Student: The target is a putative phosphothreonine lyase domain-containing protein from Streptomyces: MPPTADGPASRAGLPPPKGLGWTDRVRAPERLDEGLDEFGNRVTGKWMPKGIDQDLWERIRGATIEGDLGTQSKVLKDYTRACVYTRDYRDLDDLRRILTALRKLGVRGWIDYKRDCDTARSLYGRGALYWHAPPGTVAIDVPPWSVGREMDREALNGSS

The starting minibinder is: MKISVDEFFERLKKIIKENNFSEEIIKIYLSTKKDVKEKLKSGKASKKEIQEKLMKLLRNVAHMVPDDKKMEELEKLQELVLSS

Predicted structure:
Amino acid sequence: MPPTADGPASRAGLPPPKGLGWTDRVRAPERLDEGLDEFGNRVTGKWMPKGIDQDLWERIRGATIEGDLGTQSKVLKDYTRACVYTRDYRDLDDLRRILTALRKLGVRGWIDYKRDCDTARSLYGRGALYWHAPPGTVAIDVPPWSVGREMDREALNGSS
Amino acid sequence: MKISVDEFFERLKKIIKENNFSEEIIKIYLSTKKDVKEKLKSGKASKKEIQEKLMKLLRNVAHMVPDDKKMEELEKLQELVLSS
């Protein structure tokens, strides 16, 4: 079935769907098994680009399908925010690879990262963000609102 | 609308409080509630104007929601607001 009825990005020329919710969702061609961290939490998470538009989404969509980004991507009906899923929040090389690809596609501002386990705990807002990337960079930092992370901050600073 | 304004704000308040949404979202919620209540009391706002304010608030909340299940809860509220 062509992805023309449920709001896929390939629906060029059609009016965008109205309302809340996700309008398009795509998966990478291959998927790796998900794991659990030492506390039993799912290790998956997502970069959450914001301030994007439909043209940028089309590029994110295509890159995901070709395996150049994360494991899955989806976008809101208004095309202003997307989720680009990653297999393991601890795999900073993979997170940085995906972040670098997002920058090349044109995602320029702050990009926040949220773990799926934090979403499963119903933790919303900036205090629940696990990583963030300053505008225009491929740096991965601990957000200042994320408490109890001093060892992570030291590790990131010491490994630069 | 198939939901009263009071019930809408009560349901949304519960979602915001139980899911630890940010202080910024709480401020937008309170500001919108005050504005809508004043407009209803004055009798000057149309049904469409009230719906638009409620939907703008829902969109602000939805922008913080990456998961399908919580988004579905917000979509159900949207349906009640937009029903005739």

Tutor: Every structure and every shift in binding here is a computed prediction, unconfirmed by measurement.

Student: With the starting design as the parent, what do the binder edits N19T, F21Y and L74F do?

Tutor: The calculation strongly disfavors them. In the parent, N19 hydrogen-bonds to target S122 and the Y124 backbone, F21 rests against Y124, and L74 grazes target L20. The variant has no reliable placement, so its contacts are unknown.

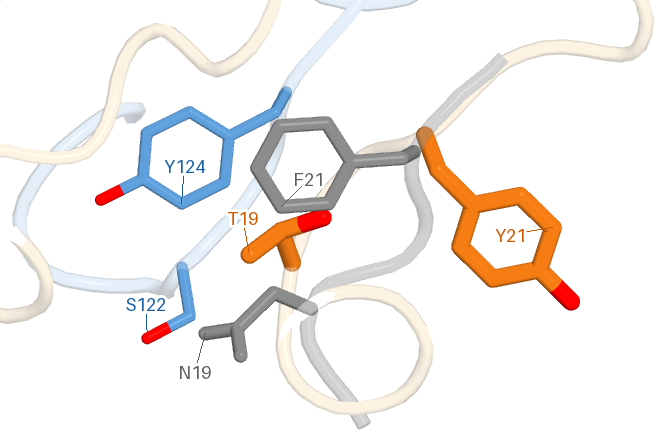
N19T and F21Y are overlaid on the parent's pose near target S122 and Y124, with old side chains gray, new ones orange and target residues blue. Each close-up shows one of several predicted models, with close polar atoms joined by dashes; the discussion ignores those that don't recur across predictions.

Student: What about A62H, H63Y and K70R?

Tutor: Predicted affinity is far lower, and the binding mode is uncertain. Binder A62 lies against target L20, H63 hydrogen-bonds to target D78 and R81, and K70 meets target Y124. Larger rings at 62 and 63 may crowd the interface.

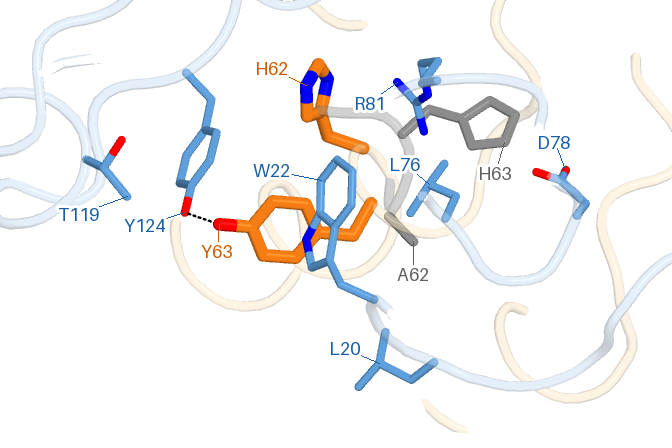
H63Y and A62H appear with target residues including L20, L76, D78 and R81.

Student: And N19Q, M55A and L74F?

Tutor: This step scores far below the parent, with no dependable pose. Glutamine lengthens the side chain that bonds to target S122, while alanine probably gives up methionine's packing against target L20.

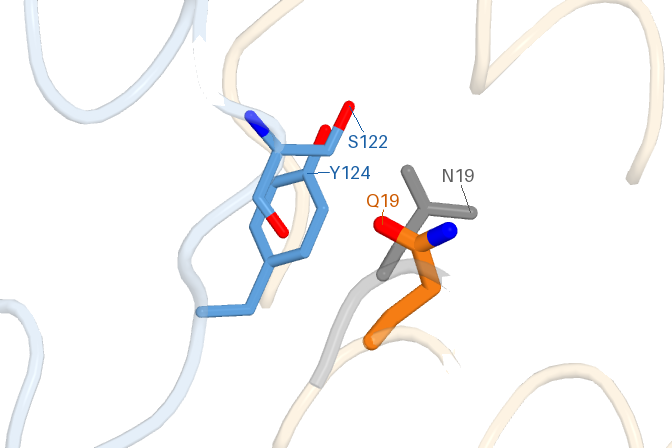
N19Q is shown beside target S122 and Y124.

Student: How do R59Y and P66I fare?

Tutor: They are predicted to be very harmful. Binder R59 touches target L20, while P66 sits among target K46, M48 and Y124, its backbone bonding to K74 and Y85. Replacing proline could reshape that loop, but the new complex is too uncertain to tell.

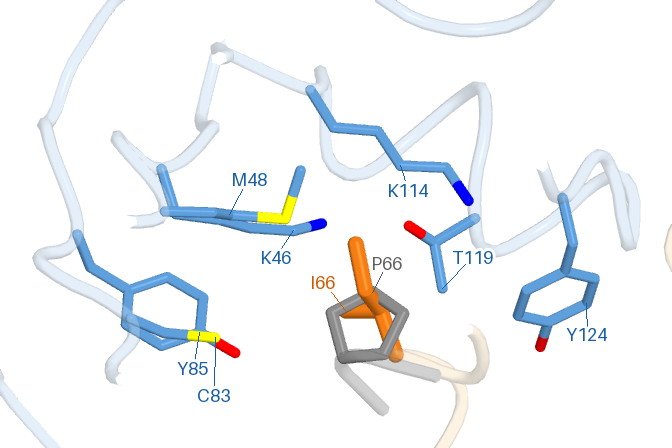
P66I is overlaid on the parent's pose near target K46, M48 and Y124.

Student: What happens with N20F, S22M and D68L?

Tutor: Predicted affinity is much lower, with no clear docking. Binder N20 contacts target L123, and S22 skims G125. Binder D68 forms salt bridges with target R25 and K74 and a hydrogen bond to W22. Leucine's side chain can do neither, which plausibly contributes.

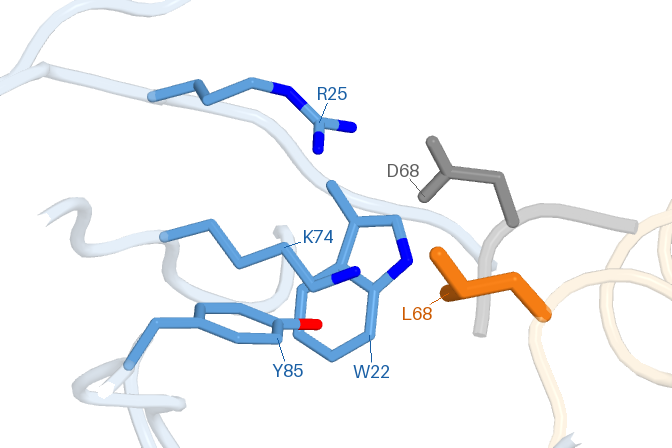
D68L is placed on the parent's pose beside target W22, R25 and K74.

Student: What of N19L, N20Y and L58K?

Tutor: They are heavily disfavored by the calculation, leaving the pose unresolved. Both loop asparagines, beside target S122 to Y124, lose their amides. L58K also puts a charge where helix 3 meets target L20, probably a poor match for that nonpolar residue.

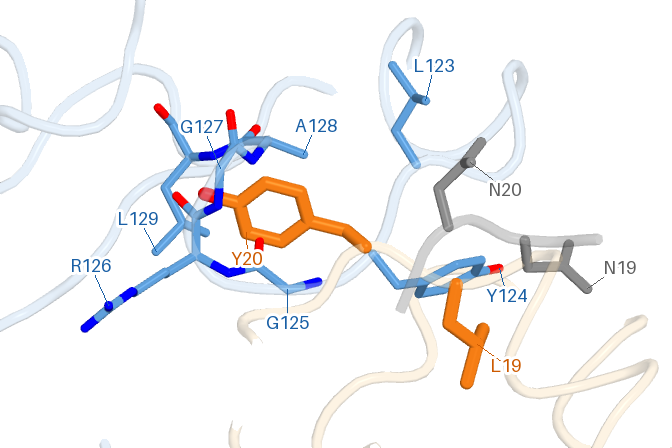
N20Y and N19L are overlaid on the parent's pose along target L123 to L129.

Student: How about K70R and Q78E?

Tutor: The calculation strongly favors them, and this becomes the parent. Both sit in helix 4 and keep their contacts: R70 against target Y124, and E78 against target G19 and L20, with a hydrogen bond to the L20 backbone. Binder N19 loses its backbone bond to Y124.

Arginine may stack better on tyrosine, and glutamate may accept a stronger hydrogen bond, but the contacts don't explain the gain or single out either edit.

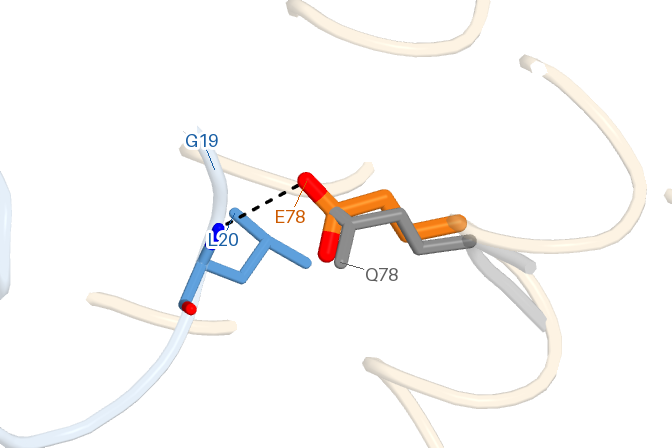
Q78E is shown with target G19 and L20.

Student: From there, what do H63W and E78L do?

Tutor: They score far below the new parent and yield no trustworthy complex. Leucine cannot make glutamate's side-chain bond to the target L20 backbone, and tryptophan may be too bulky for histidine's place against target L76 and R81.

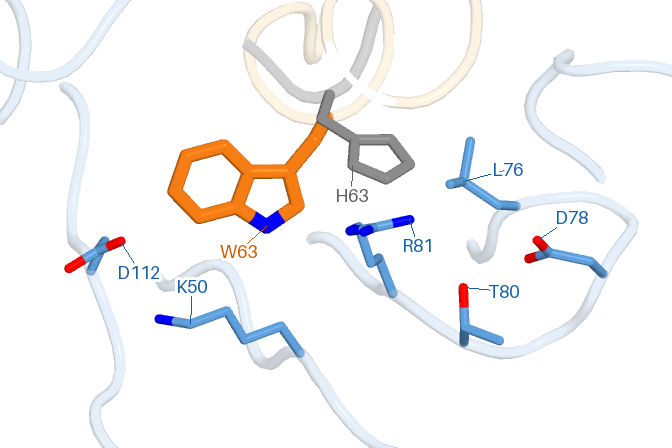
H63W appears near target L76, D78 and R81.

Student: And L74I with E75D?

Tutor: The pair is predicted to be highly deleterious. Binder L74 only brushes target L20, while E75 packs against it. Isoleucine and aspartate are poorer helix formers and might unsettle helix 4, though there is no reliable structure to support that.

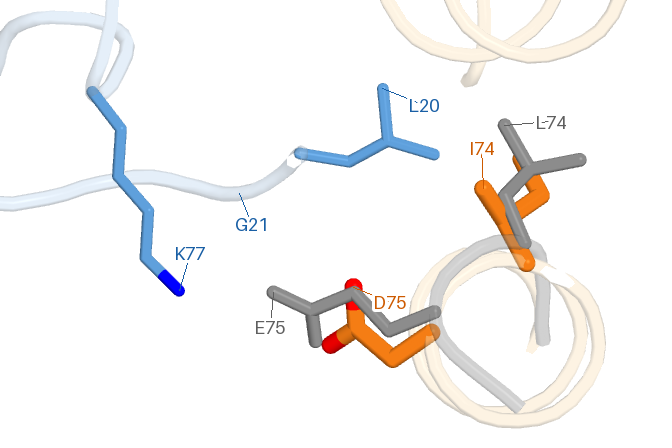
E75D and L74I are set on the parent's pose near target L20, G21 and K77.

Student: What comes of N20D and L58Y?

Tutor: Predicted affinity is far lower, and the placement is doubtful. Binder N20 hydrogen-bonds to the target S122 backbone, and aspartate lacks asparagine's donor group. Tyrosine may also overfill leucine's space beside target L20.

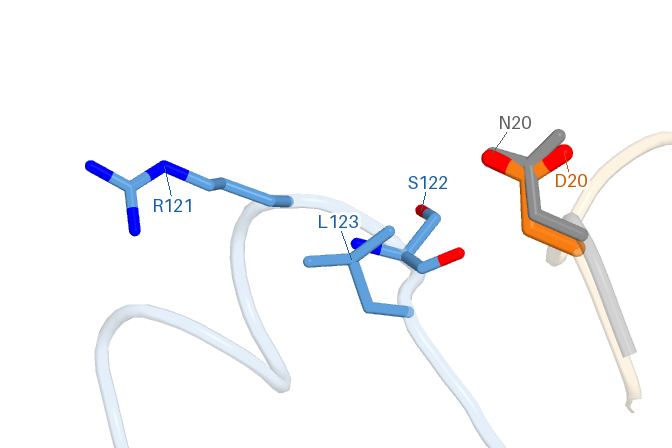
N20D is overlaid on the parent's pose beside target R121, S122 and L123.

Student: What about L58I and V65F?

Tutor: This step is strongly disfavored by the calculation. Binder L58 leans on target L20, and V65 on target Y124. Both stay hydrophobic, so shape may be the problem, although the new contacts cannot be assigned.

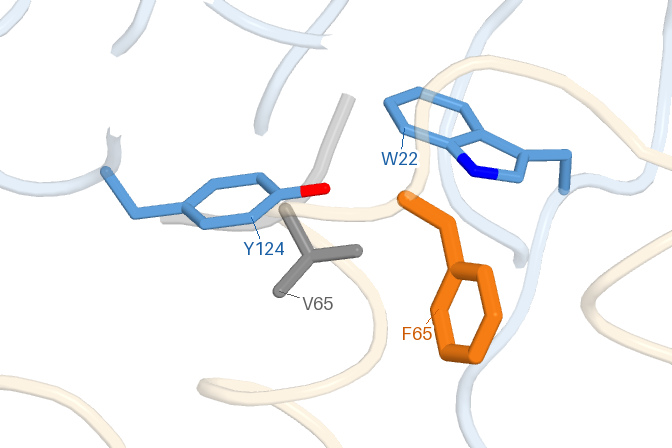
V65F is shown with target W22 and Y124.

Student: How do N20R, E23P and M64N fare?

Tutor: They are predicted to be beneficial, and all are carried forward. Where N20 bonds to the target S122 backbone, R20 makes backbone-to-backbone bonds with S122 and Y124 and packs against target L123 and M151. Binder S22 gains hydrogen bonds to the backbones of target Y124, R126 and G127.

Binder position 23 still has no steady contact, and 64 stays against target G125. Closer pairing of the two loops may explain the gain, but no edit is isolated.

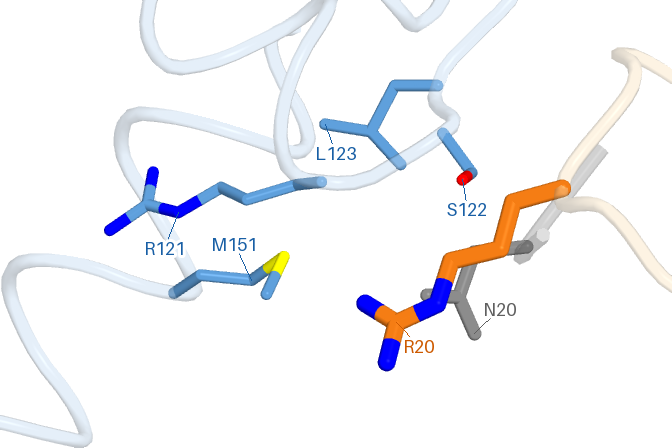
N20R appears with target R121, S122, L123 and M151.

Student: What do F21Y, N64R and V65D do to that parent?

Tutor: They are predicted to be very harmful, with no settled binding mode. Binder F21 and V65 both contact target Y124, and N64 meets target G125. Aspartate would put a charge in valine's nonpolar contact, which may be costly.

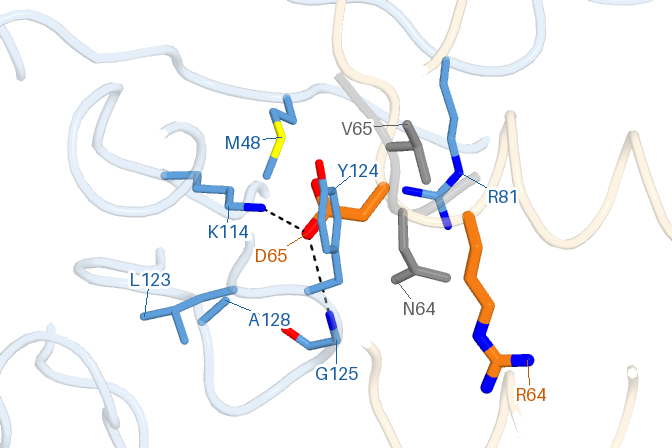
V65D and N64R are shown near target residues including Y124 and G125.

Student: And F21H, E52D and R59K?

Tutor: They score far below the parent. Binder position 59 trades a glancing touch on target L20 for a salt bridge with target D78, and 52 stays off the interface. However, H21 keeps little of phenylalanine's packing on target Y124, binder N19 lets go of target S122, and R20 loses its backbone bond to Y124. Those losses seem to outweigh the new salt bridge.

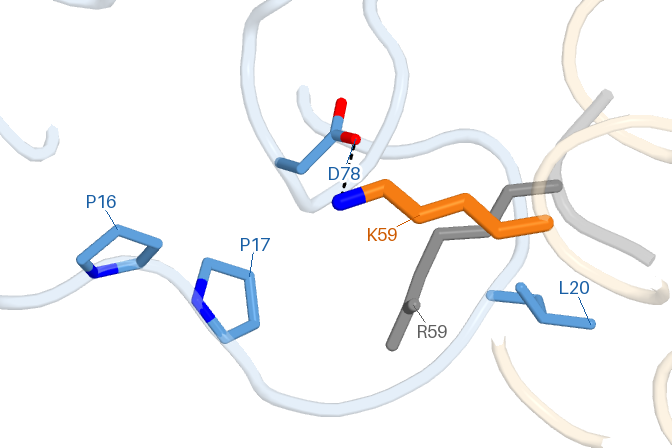
R59K appears near target L20 and D78.

Student: What happens with Q51A, L58M and L82M?

Tutor: Predicted affinity is much lower. Binder positions 51 and 82 have no lasting contact before or after. M58 and M55 gain packing on target L20, and H63 gains contacts with target L76 and D78, but binder N19 and R20 lose their bonds to target S122. Again, gains elsewhere apparently fail to offset a loosened loop.

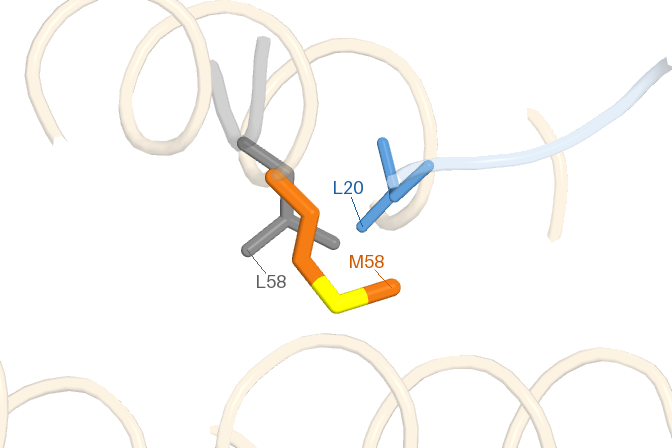
L58M is shown beside target L20.

Student: How about S22K, H63R and D68E?

Tutor: The calculation disfavors them by a wide margin and finds no convincing pose. Lysine removes the serine hydroxyl that probably holds the target backbone at Y124, R126 and G127. The other edits lengthen side chains that meet target R81 and R25, respectively, and may disturb their fit.

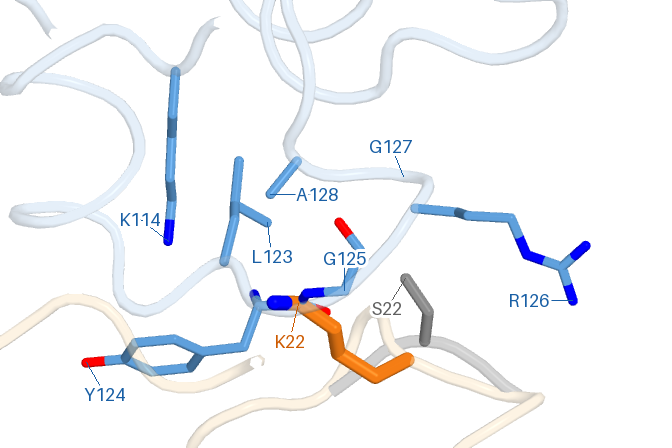
S22K is overlaid on the parent's pose along target L123 to A128.

Student: What of I25R, L58T and E75N?

Tutor: They are predicted to be severely deleterious, with the new interface undetermined. Binder I25 and L58 touch the target only lightly, so polar replacements might instead disturb the binder's fold. E75N removes the charge that pairs with target K77.

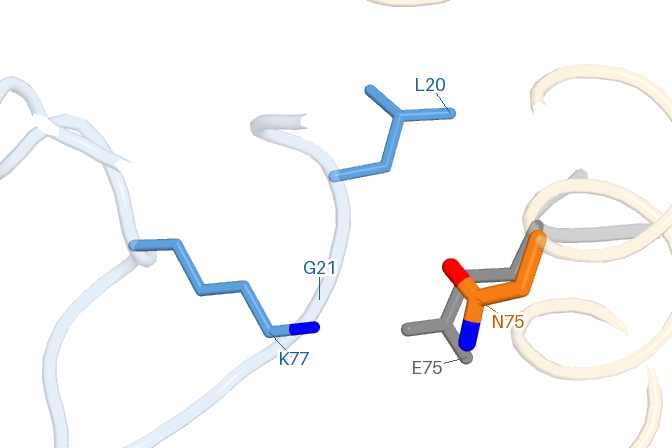
E75N is placed on the parent's pose near target L20, G21 and K77.

Student: And E49I, N60F and P66D?

Tutor: Predicted affinity is higher, so this becomes the parent. Binder positions 49 and 60 have no steady contact either way. P66 rests on target K46 and Y124, whereas D66 forms salt bridges with target K46 and K114 and hydrogen-bonds to T119. Binder H63 also bonds to target D78 again.

Pairing with the lysines plausibly outweighs the nearby negative charge of target D116, the lost backbone bonds to target W22 and binder E75's lost salt bridge. The other two edits may also contribute.

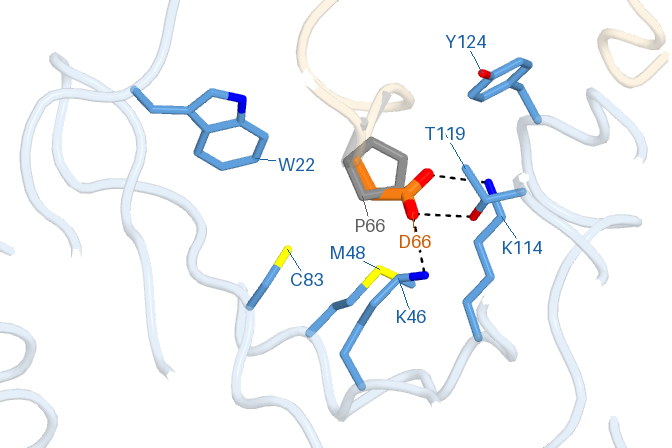
P66D appears among target residues including K46, K114 and T119.

Student: Which design is best overall?

Tutor: This one, which scores far above the start and has a confidently predicted interface. It carries N20R, E23P, E49I, N60F, M64N, P66D, K70R and Q78E: MKISVDEFFERLKKIIKENRFSPEIIKIYLSTKKDVKEKLKSGKASKKIIQEKLMKLLRFVAHNVDDDKRMEELEKLEELVLSS

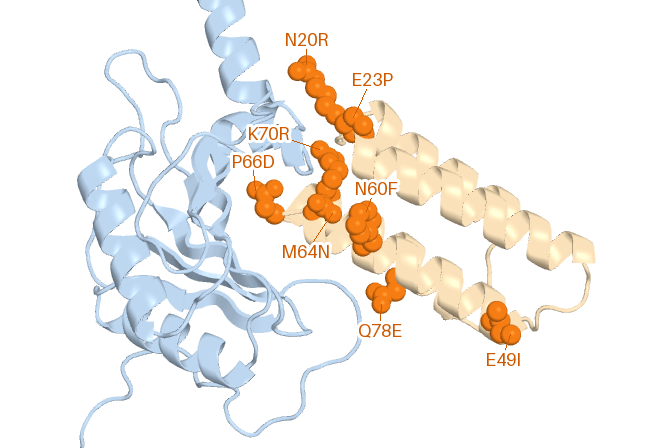
The whole final complex shows the target in pale blue and the binder in pale orange, with side chains that differ from the start as orange spheres.

Student: So what does this target want from a binder?

Tutor: The predictions favor a binder loop that hydrogen-bonds along target S122 to G127, with asparagine at 19, arginine at 20 and serine at 22. Binder F21, V65, D67 and R70 surround target Y124.

They also favor aspartates at binder 66 and 68, the first facing target K46 and K114, the second R25 and K74. Histidine at 63 fits against target L76, D78 and R81. Around target L20, the favored design has a small A62 and glutamates at 75 and 78, the latter bonding to the target backbone.

The predictions argue against loosening the binder's 19 to 22 loop, adding bulk at 62, 63 or 65, or replacing the acids at 68, 75 or 78. Every step that changes binder N19, F21, L58 or L74 is also disfavored, even when the swap is conservative. Because the edits come in groups, each of these preferences remains an inference.